# Editing a minibinder against an HTH deoR-type domain-containing protein

Our target was an HTH deoR-type domain-containing protein, with this sequence: MEGDERRKKIIEILHGRKMPVSGTELAAELGVSRQVIVQDIALLRATDKNILSTNKGYIFFDGAQEENRKKRTYKVKHKDEEILDELFAIVDMGGKIRDVVVEHGIYGQISADLIINCRADAEAFVKKVEKYKTKPLNNLTHGIHFHTVEADSEEALNRIGEELERKGYLIR

Our starting point was this 69-residue minibinder: GEREEALRFVRRFQRLLRRNGINVFLERVRLPERFDRYGRRYDYRAEFYDPDGQRFYLYFRAEDFLSRQ

Predicted starting complex, target first:
Amino acid sequence: MEGDERRKKIIEILHGRKMPVSGTELAAELGVSRQVIVQDIALLRATDKNILSTNKGYIFFDGAQEENRKKRTYKVKHKDEEILDELFAIVDMGGKIRDVVVEHGIYGQISADLIINCRADAEAFVKKVEKYKTKPLNNLTHGIHFHTVEADSEEALNRIGEELERKGYLIR
Amino acid sequence: GEREEALRFVRRFQRLLRRNGINVFLERVRLPERFDRYGRRYDYRAEFYDPDGQRFYLYFRAEDFLSRQ
Repeated sequence: MEGDERRKKIIEILHGRKMPVSGTELAAELGVSRQVIVQDIALLRATDKNILSTNKGYIFFDGAQEENRKKRTYKVKHKDEEILDELFAIVDMGGKIRDVVVEHGIYGQISADLIINCRADAEAFVKKVEKYKTKPLNNLTHGIHFHTVEADSEEALNRIGEELERKGYLIR
Repeated sequence: GEREEALRFVRRFQRLLRRNGINVFLERVRLPERFDRYGRRYDYRAEFYDPDGQRFYLYFRAEDFLSRQ
């Protein structure tokens, strides 16, 4: 299968599913390595295809008339061992976590797009975070980070903020 | 020029990550204007991916590297 044909098939798969599809799944479906899929996604993104590369895989959106959801960004601080409890506090209250942002004193903001909708997603994410939470990253903040959270209402976002504050995770 | 200095800044960040065991690949550096969580503007976005295909971004300002000129 030529690269152009393969990239068109990737778009068809992502568009048809409306859910994240992992690089491993795309590789298996198209009979190529995962690295080839990574390269294909890079080329598609260079041509303005709207593909997010998240912790759950790739998702296509076409300028989305998605349901109006409320969003809020929370600044949080906690110990490394408390990250799962923090994420649970958010998802148990109906929060959908869409990013993580860390502010570096020299280099600026480091961010990643995420889809964490439930406890299982949070557990999978924390398992992978070990790659990026090494103390040798020196000037990363001492547990300070941000999450953008979607919810069905402002009231839900208020409750999430209150719960994070009650647990001592929310900061200014 | 400024773009060349921005790229050198991004490569220093990439080397920092790699020295600390975080293997990442630079995809591109864009010139989008963005605001952080506090309403402050960023001038650049460097886009990286890791071997698993997860992407992440570095947002930074011209003053992060031009103040040394």

At the site, the binder's third strand paired with the target's strand at Q109 and S111. Its first helix lay against target Y107, while other binder residues reached the target helix bearing R34, V38 and R45. The structures and outcomes that follow were computed, so take them as likely but untested predictions.

## R to V at position 12, G to I at 53, Q to R at 54, F to L at 60

This candidate ranked far lower than the start, our current lead. No reliable pose emerged. Binder Q54, on the third strand, had hydrogen-bonded to the target backbone at S53, N55 and D113. Enlarging it and the neighboring glycine may have crowded that spot.

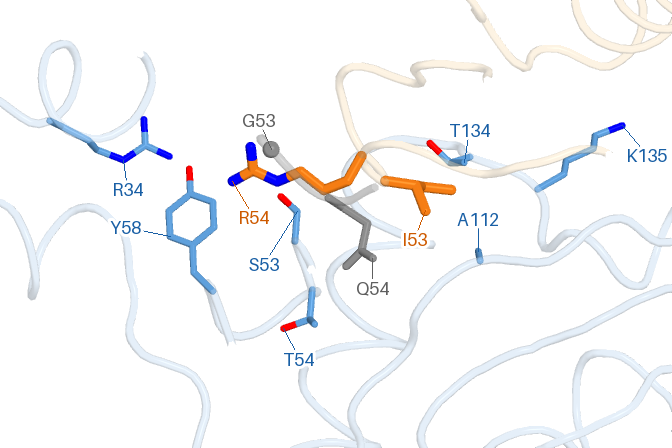
Q to R at position 54 and G to I at 53 near target S53, T54 and A112, with old side chains gray, new ones orange and target residues blue. Each close-up shows one of several predicted models, with close polar atoms joined by dashes; the text goes by what most predictions agree on, which may be fewer bonds.

## R to Q at position 12, Y to H at 38, R to K at 55, L to S at 58

Predicted affinity decreased. Binder Q12 still rested on target Y107, and K55 kept a positive charge near target R45. On the pairing strand, however, small, polar S58 only grazed Y107, where leucine had packed. That lost nonpolar contact is a plausible cause.

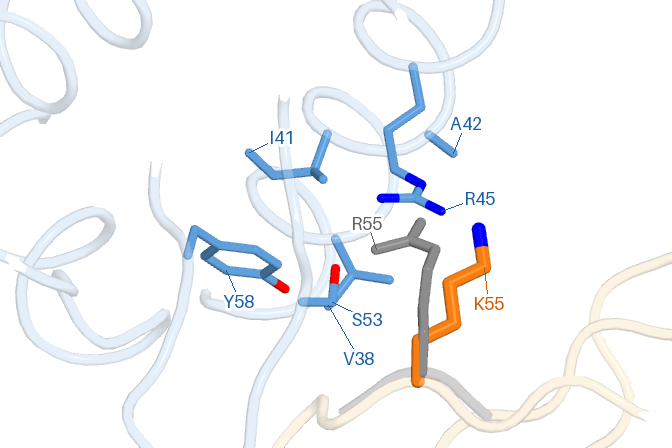
R to K at position 55, beside target R45 and S53.

## R to Q at position 30, D to L at 50

The ranking held about level, and the current lead stayed. Neither strand position had lasting target contact before or after, which probably explains the tolerance.

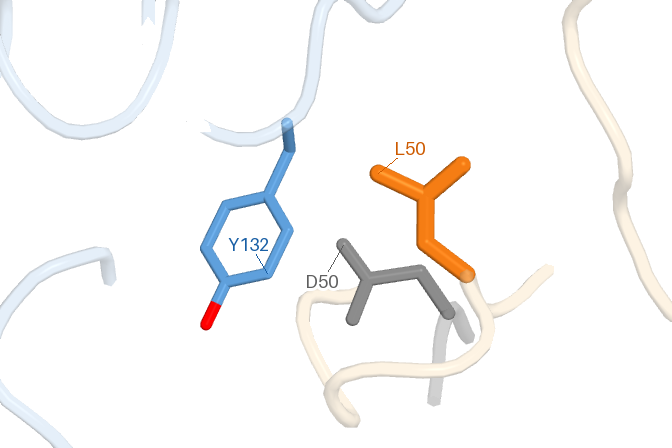
D to L at position 50, with target Y132.

## E to Q at position 27, Y to L at 49, Q to T at 54, L to F at 58

This candidate was far inferior by the score. The pose shifted, and binder positions 27 and 49 lost their hold on target A42 and V38. The shorter T54 made none of glutamine's hydrogen bonds, although F58 still packed against target Y107. Several supports had gone at once.

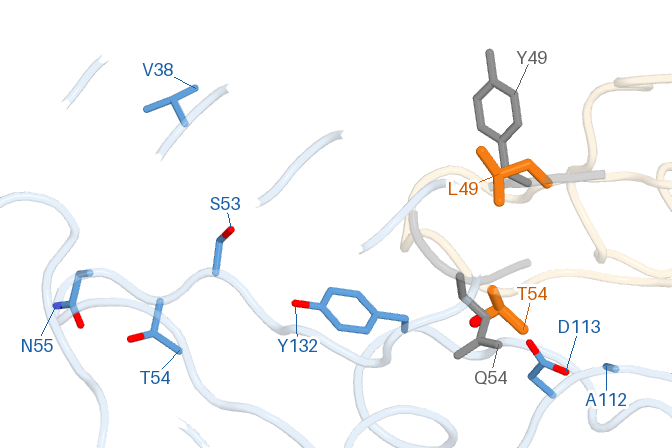
Q to T at position 54 and Y to L at 49, near target V38, N55 and D113.

## R to E at position 28, E to K at 47

These charge reversals ranked lower. Binder R28, on the first strand, had sat near target R45, so an acid might have seemed attractive. But E28 formed no salt bridge and lost arginine's packing on target A46, while K47 found no steady partner.

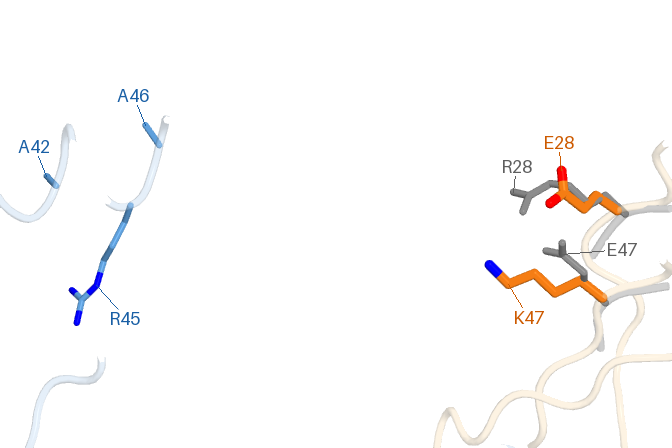
R to E at position 28 and E to K at 47, near target A42, R45 and A46.

## R to L at position 55, L to A at 58

The edits lowered predicted affinity. Binder L55 removed a like-charge pairing with target R45 and kept the packing there, but lost the hydrogen bond to target S53. Binder A58 no longer reached target Y107. These losses may have outweighed any electrostatic relief.

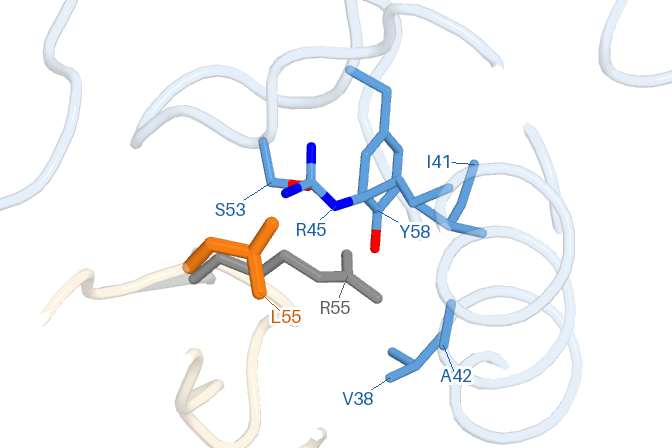
R to L at position 55, beside target R45 and S53.

## F to Y at position 13, F to H at 56

The candidate ranked far lower. It had no dependable pose. Binder F13, in the first helix, had packed against target Y107 and I110, and F56 against target A112. Both replacements added polar atoms, which are costly to bury without partners.

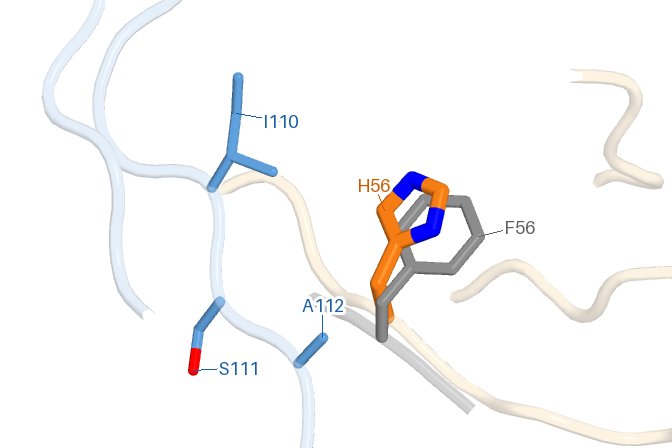
F to H at position 56, near target I110, S111 and A112.

## L to F at position 16, R to F at 37, Y to R at 38, D to M at 64

Predicted affinity increased, and these edits were carried into a new current lead. In the first helix, binder L16 had packed only against target Y107; the broader F16 also reached H104 and L140. In the loop, F37 traded target F146 for V101 and Q109, while R38 made only glancing contacts. Binder M64, in the second helix, settled on target G108. Wider nonpolar coverage probably helped, though no edit can take sole credit.

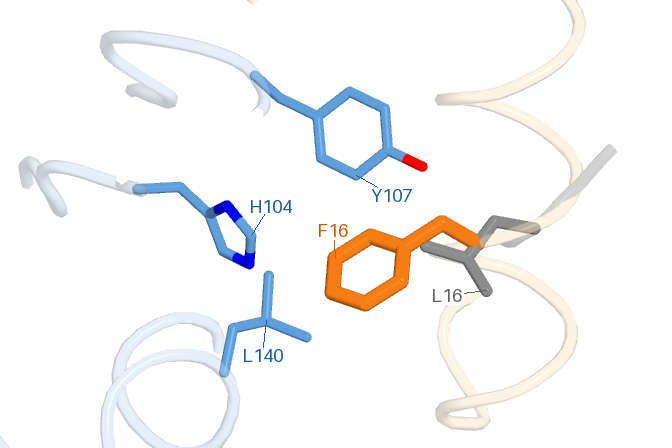
L to F at position 16, among target H104, Y107 and L140.

## F to Y at position 9, R to G at 38

This pair was inferior by the score. Binder Y9 kept its packing on target Y107 and added a hydrogen bond to the backbone of I106, so the contacts offer little explanation. Perhaps glycine loosened the binder's loop.

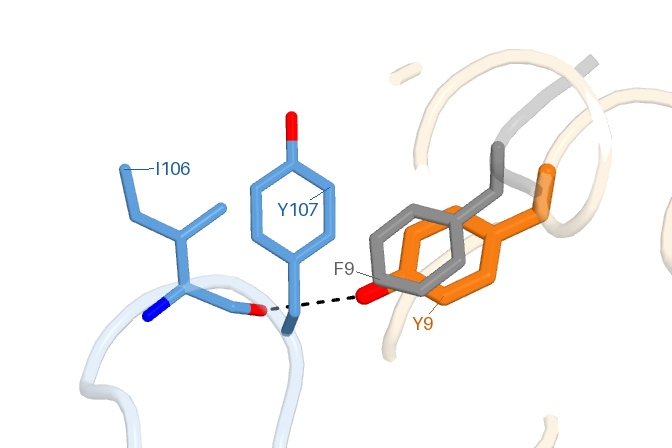
F to Y at position 9, beside target I106 and Y107.

## E to R at position 5, L to R at 7, F to A at 13, R to D at 38

Predicted affinity was essentially unchanged, and we kept the current lead. Binder positions 5, 7 and 38 had no steady contacts afterward. A13 still touched target Y107 but lost I110, which binder L58 now packed against. The large ring at 13 appeared dispensable.

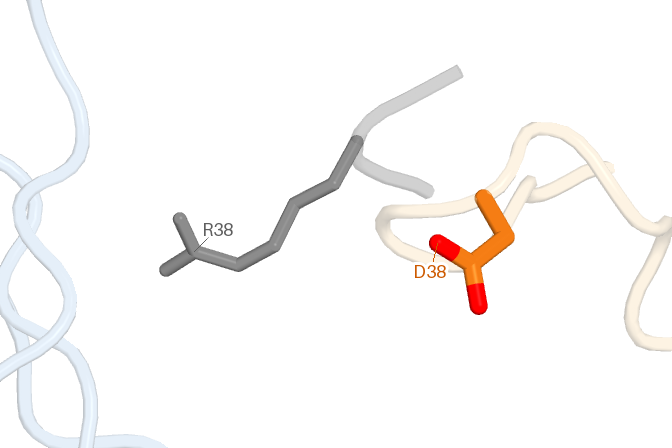
R to D at position 38, with the old binder laid onto the new pose and no target residue close enough to draw.

## G to L at position 21, Y to R at 57

This candidate ranked lower. Binder L21, in a loop, gained packing on target K135 and L137, and R57 preserved the backbone pairing with target S111. Yet binder F56 lost target L137, and N20 lost L140. The added leucine may have displaced existing contacts.

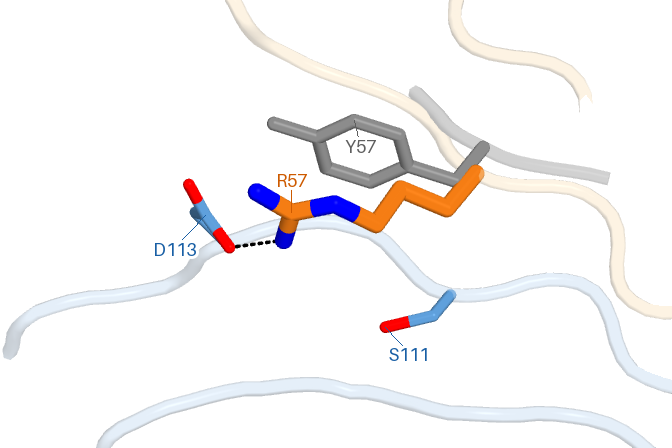
Y to R at position 57, near target S111 and D113.

## R to F at position 12, F to H at 37, Q to M at 54, Y to L at 57

Predicted affinity fell. Binder F12 only brushed target Y107, H37 added a hydrogen bond to target Q109, and L57 maintained the strand pairing. Nonpolar M54 lost glutamine's hydrogen bond to the target backbone at D113. That may have mattered, even though binder R55 gained a salt bridge to D113.

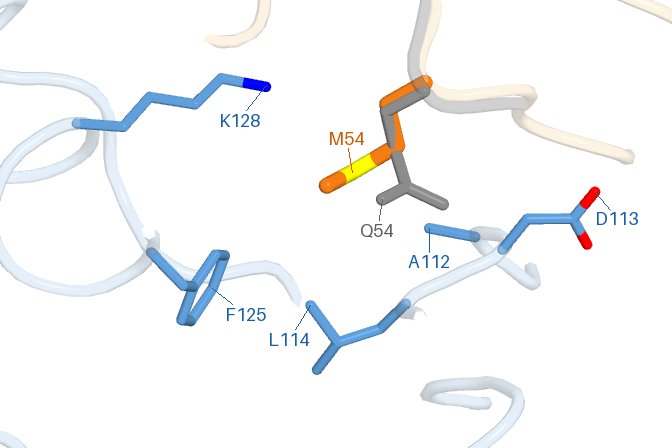
Q to M at position 54 near target D113 and K128, with the old binder laid onto the new pose.

## F to L at position 16, F to T at 37, Y to H at 57, L to T at 58

By the score, this candidate was far inferior. Its placement was uncertain, so we can only reason from the old contacts. The edits removed the binder's rings over target H104, L140 and V101 and put a polar group against Y107, probably weakening several packing sites together.

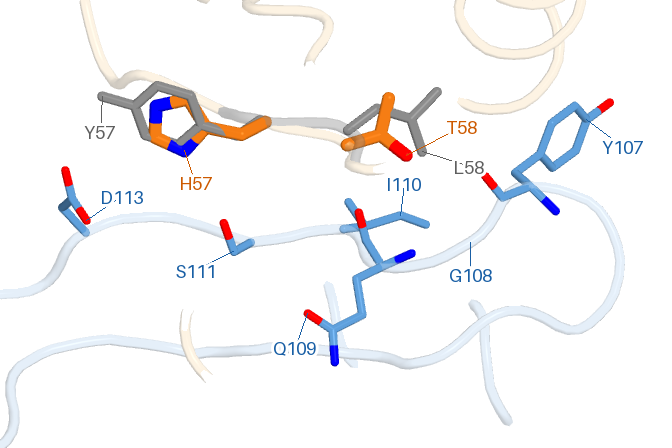
Y to H at position 57 and L to T at 58 near target Y107 and S111, with the variant laid onto the earlier pose.

## F to A at position 13, R to F at 34

The pair ranked higher and became the current lead. Binder A13 retained target Y107, while binder L17 picked up target I110. Loop position 34 had no steady contact before or after, but nearby D36 gained a hydrogen bond to target Q109, and F37 left V101 and Q109. Since A13 had already appeared in a level candidate, F34 may have helped by reshaping the loop, though it was never tested alone.

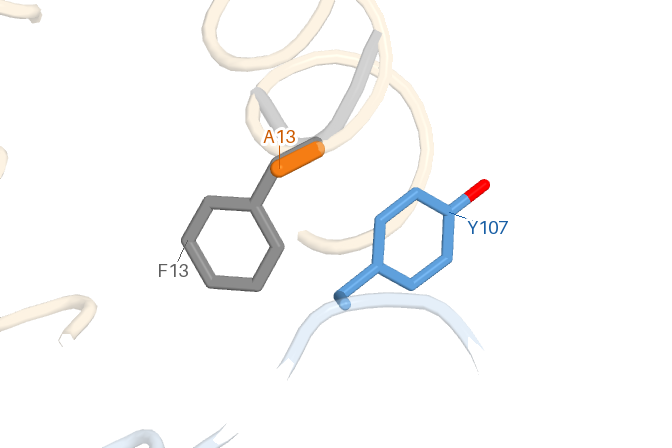
F to A at position 13 beside target Y107, with the old binder laid onto the new pose.

## N to L at position 20, R to Q at 40, P to A at 51, L to Y at 58

Predicted affinity dropped sharply. Binder L20 kept target L140, and Y58 even added a hydrogen bond to the backbone of target Y107. The loops fared differently: neutral Q40 lost the salt bridge to target E103, and A51 lost a backbone hydrogen bond to target R34. Those losses are the likelier explanation.

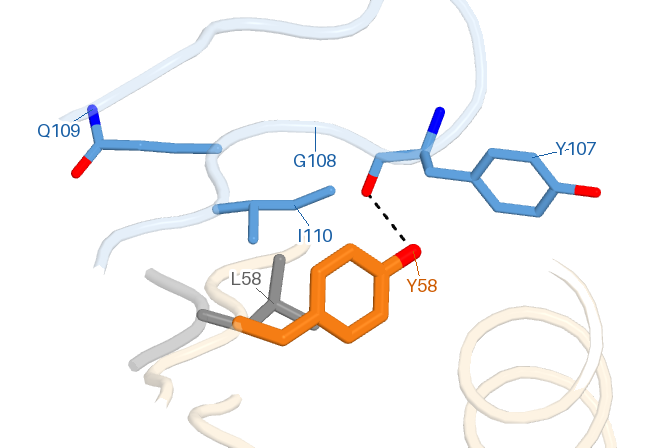
L to Y at position 58, beside target Y107 and I110.

## L to V at position 17, F to L at 37, Q to T at 54, R to M at 55

This candidate ranked lower. The smaller binder V17 scarcely reached target I110, and L37 lost the ring's packing on target T73 and F146. Binder T54 again lacked glutamine's hydrogen bonds, while M55 lost its bond to target S53. Packing and polar contacts had both thinned.

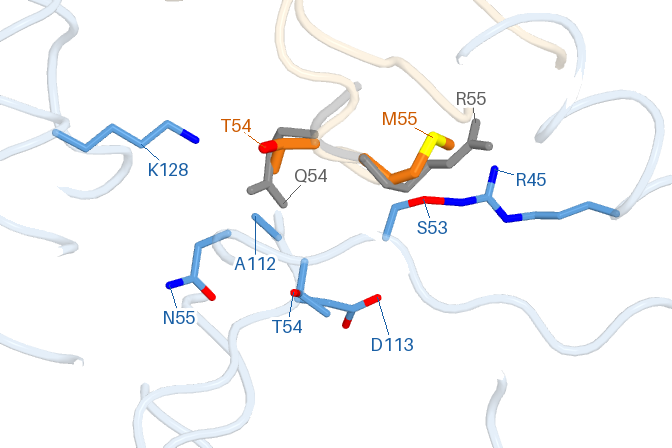
R to M at position 55 and Q to T at 54, near target R45, S53 and D113.

## F to Y at position 34, R to K at 40, R to K at 55, F to D at 56

The ranking fell steeply. No trustworthy pose was found. Both lysines preserved charge, but binder D56 put an acid where phenylalanine had packed against target A112 and L137. That mismatch is the chief suspect, though it was not isolated.

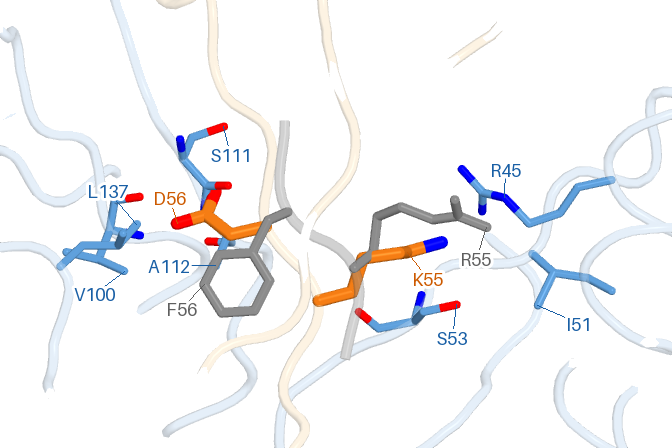
F to D at position 56 and R to K at 55 near target R45, A112 and L137, with the variant laid onto the earlier pose.

## What this target wants

The best design carried A13, F16, F34, F37, R38 and M64, and ranked higher than the start with a confidently predicted interface: GEREEALRFVRRAQRFLRRNGINVFLERVRLPEFFDFRGRRYDYRAEFYDPDGQRFYLYFRAEMFLSRQ

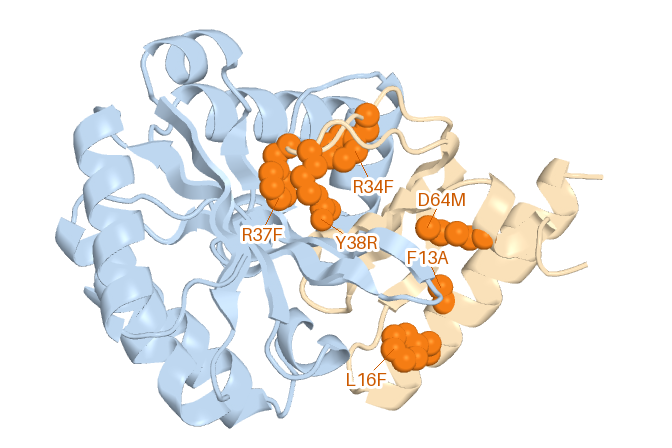
The final complex, with the target pale blue, the binder pale orange and side chains changed from the start as orange spheres.

The predictions favor a binder strand paired with target Q109 and S111, with nonpolar support around it. That means binder F56 against target A112 and L137, L58 against Y107 and I110, F16 across H104, Y107 and L140, and L17 on I110. Alanine sufficed at binder position 13, while a ring at 37 covered target T73 and F146.

They also favor specific polar contacts: binder Q54 reaching the target backbone, R55 beside target S53, R40 pairing with target E103, and the P51–D52 loop meeting target R34.

Because edits came in groups, these assignments remain inferences. On that evidence, the predictions argue against polar residues at 56, small ones at 58, replacing the glutamine at 54, and gaining a new contact at the expense of established ones.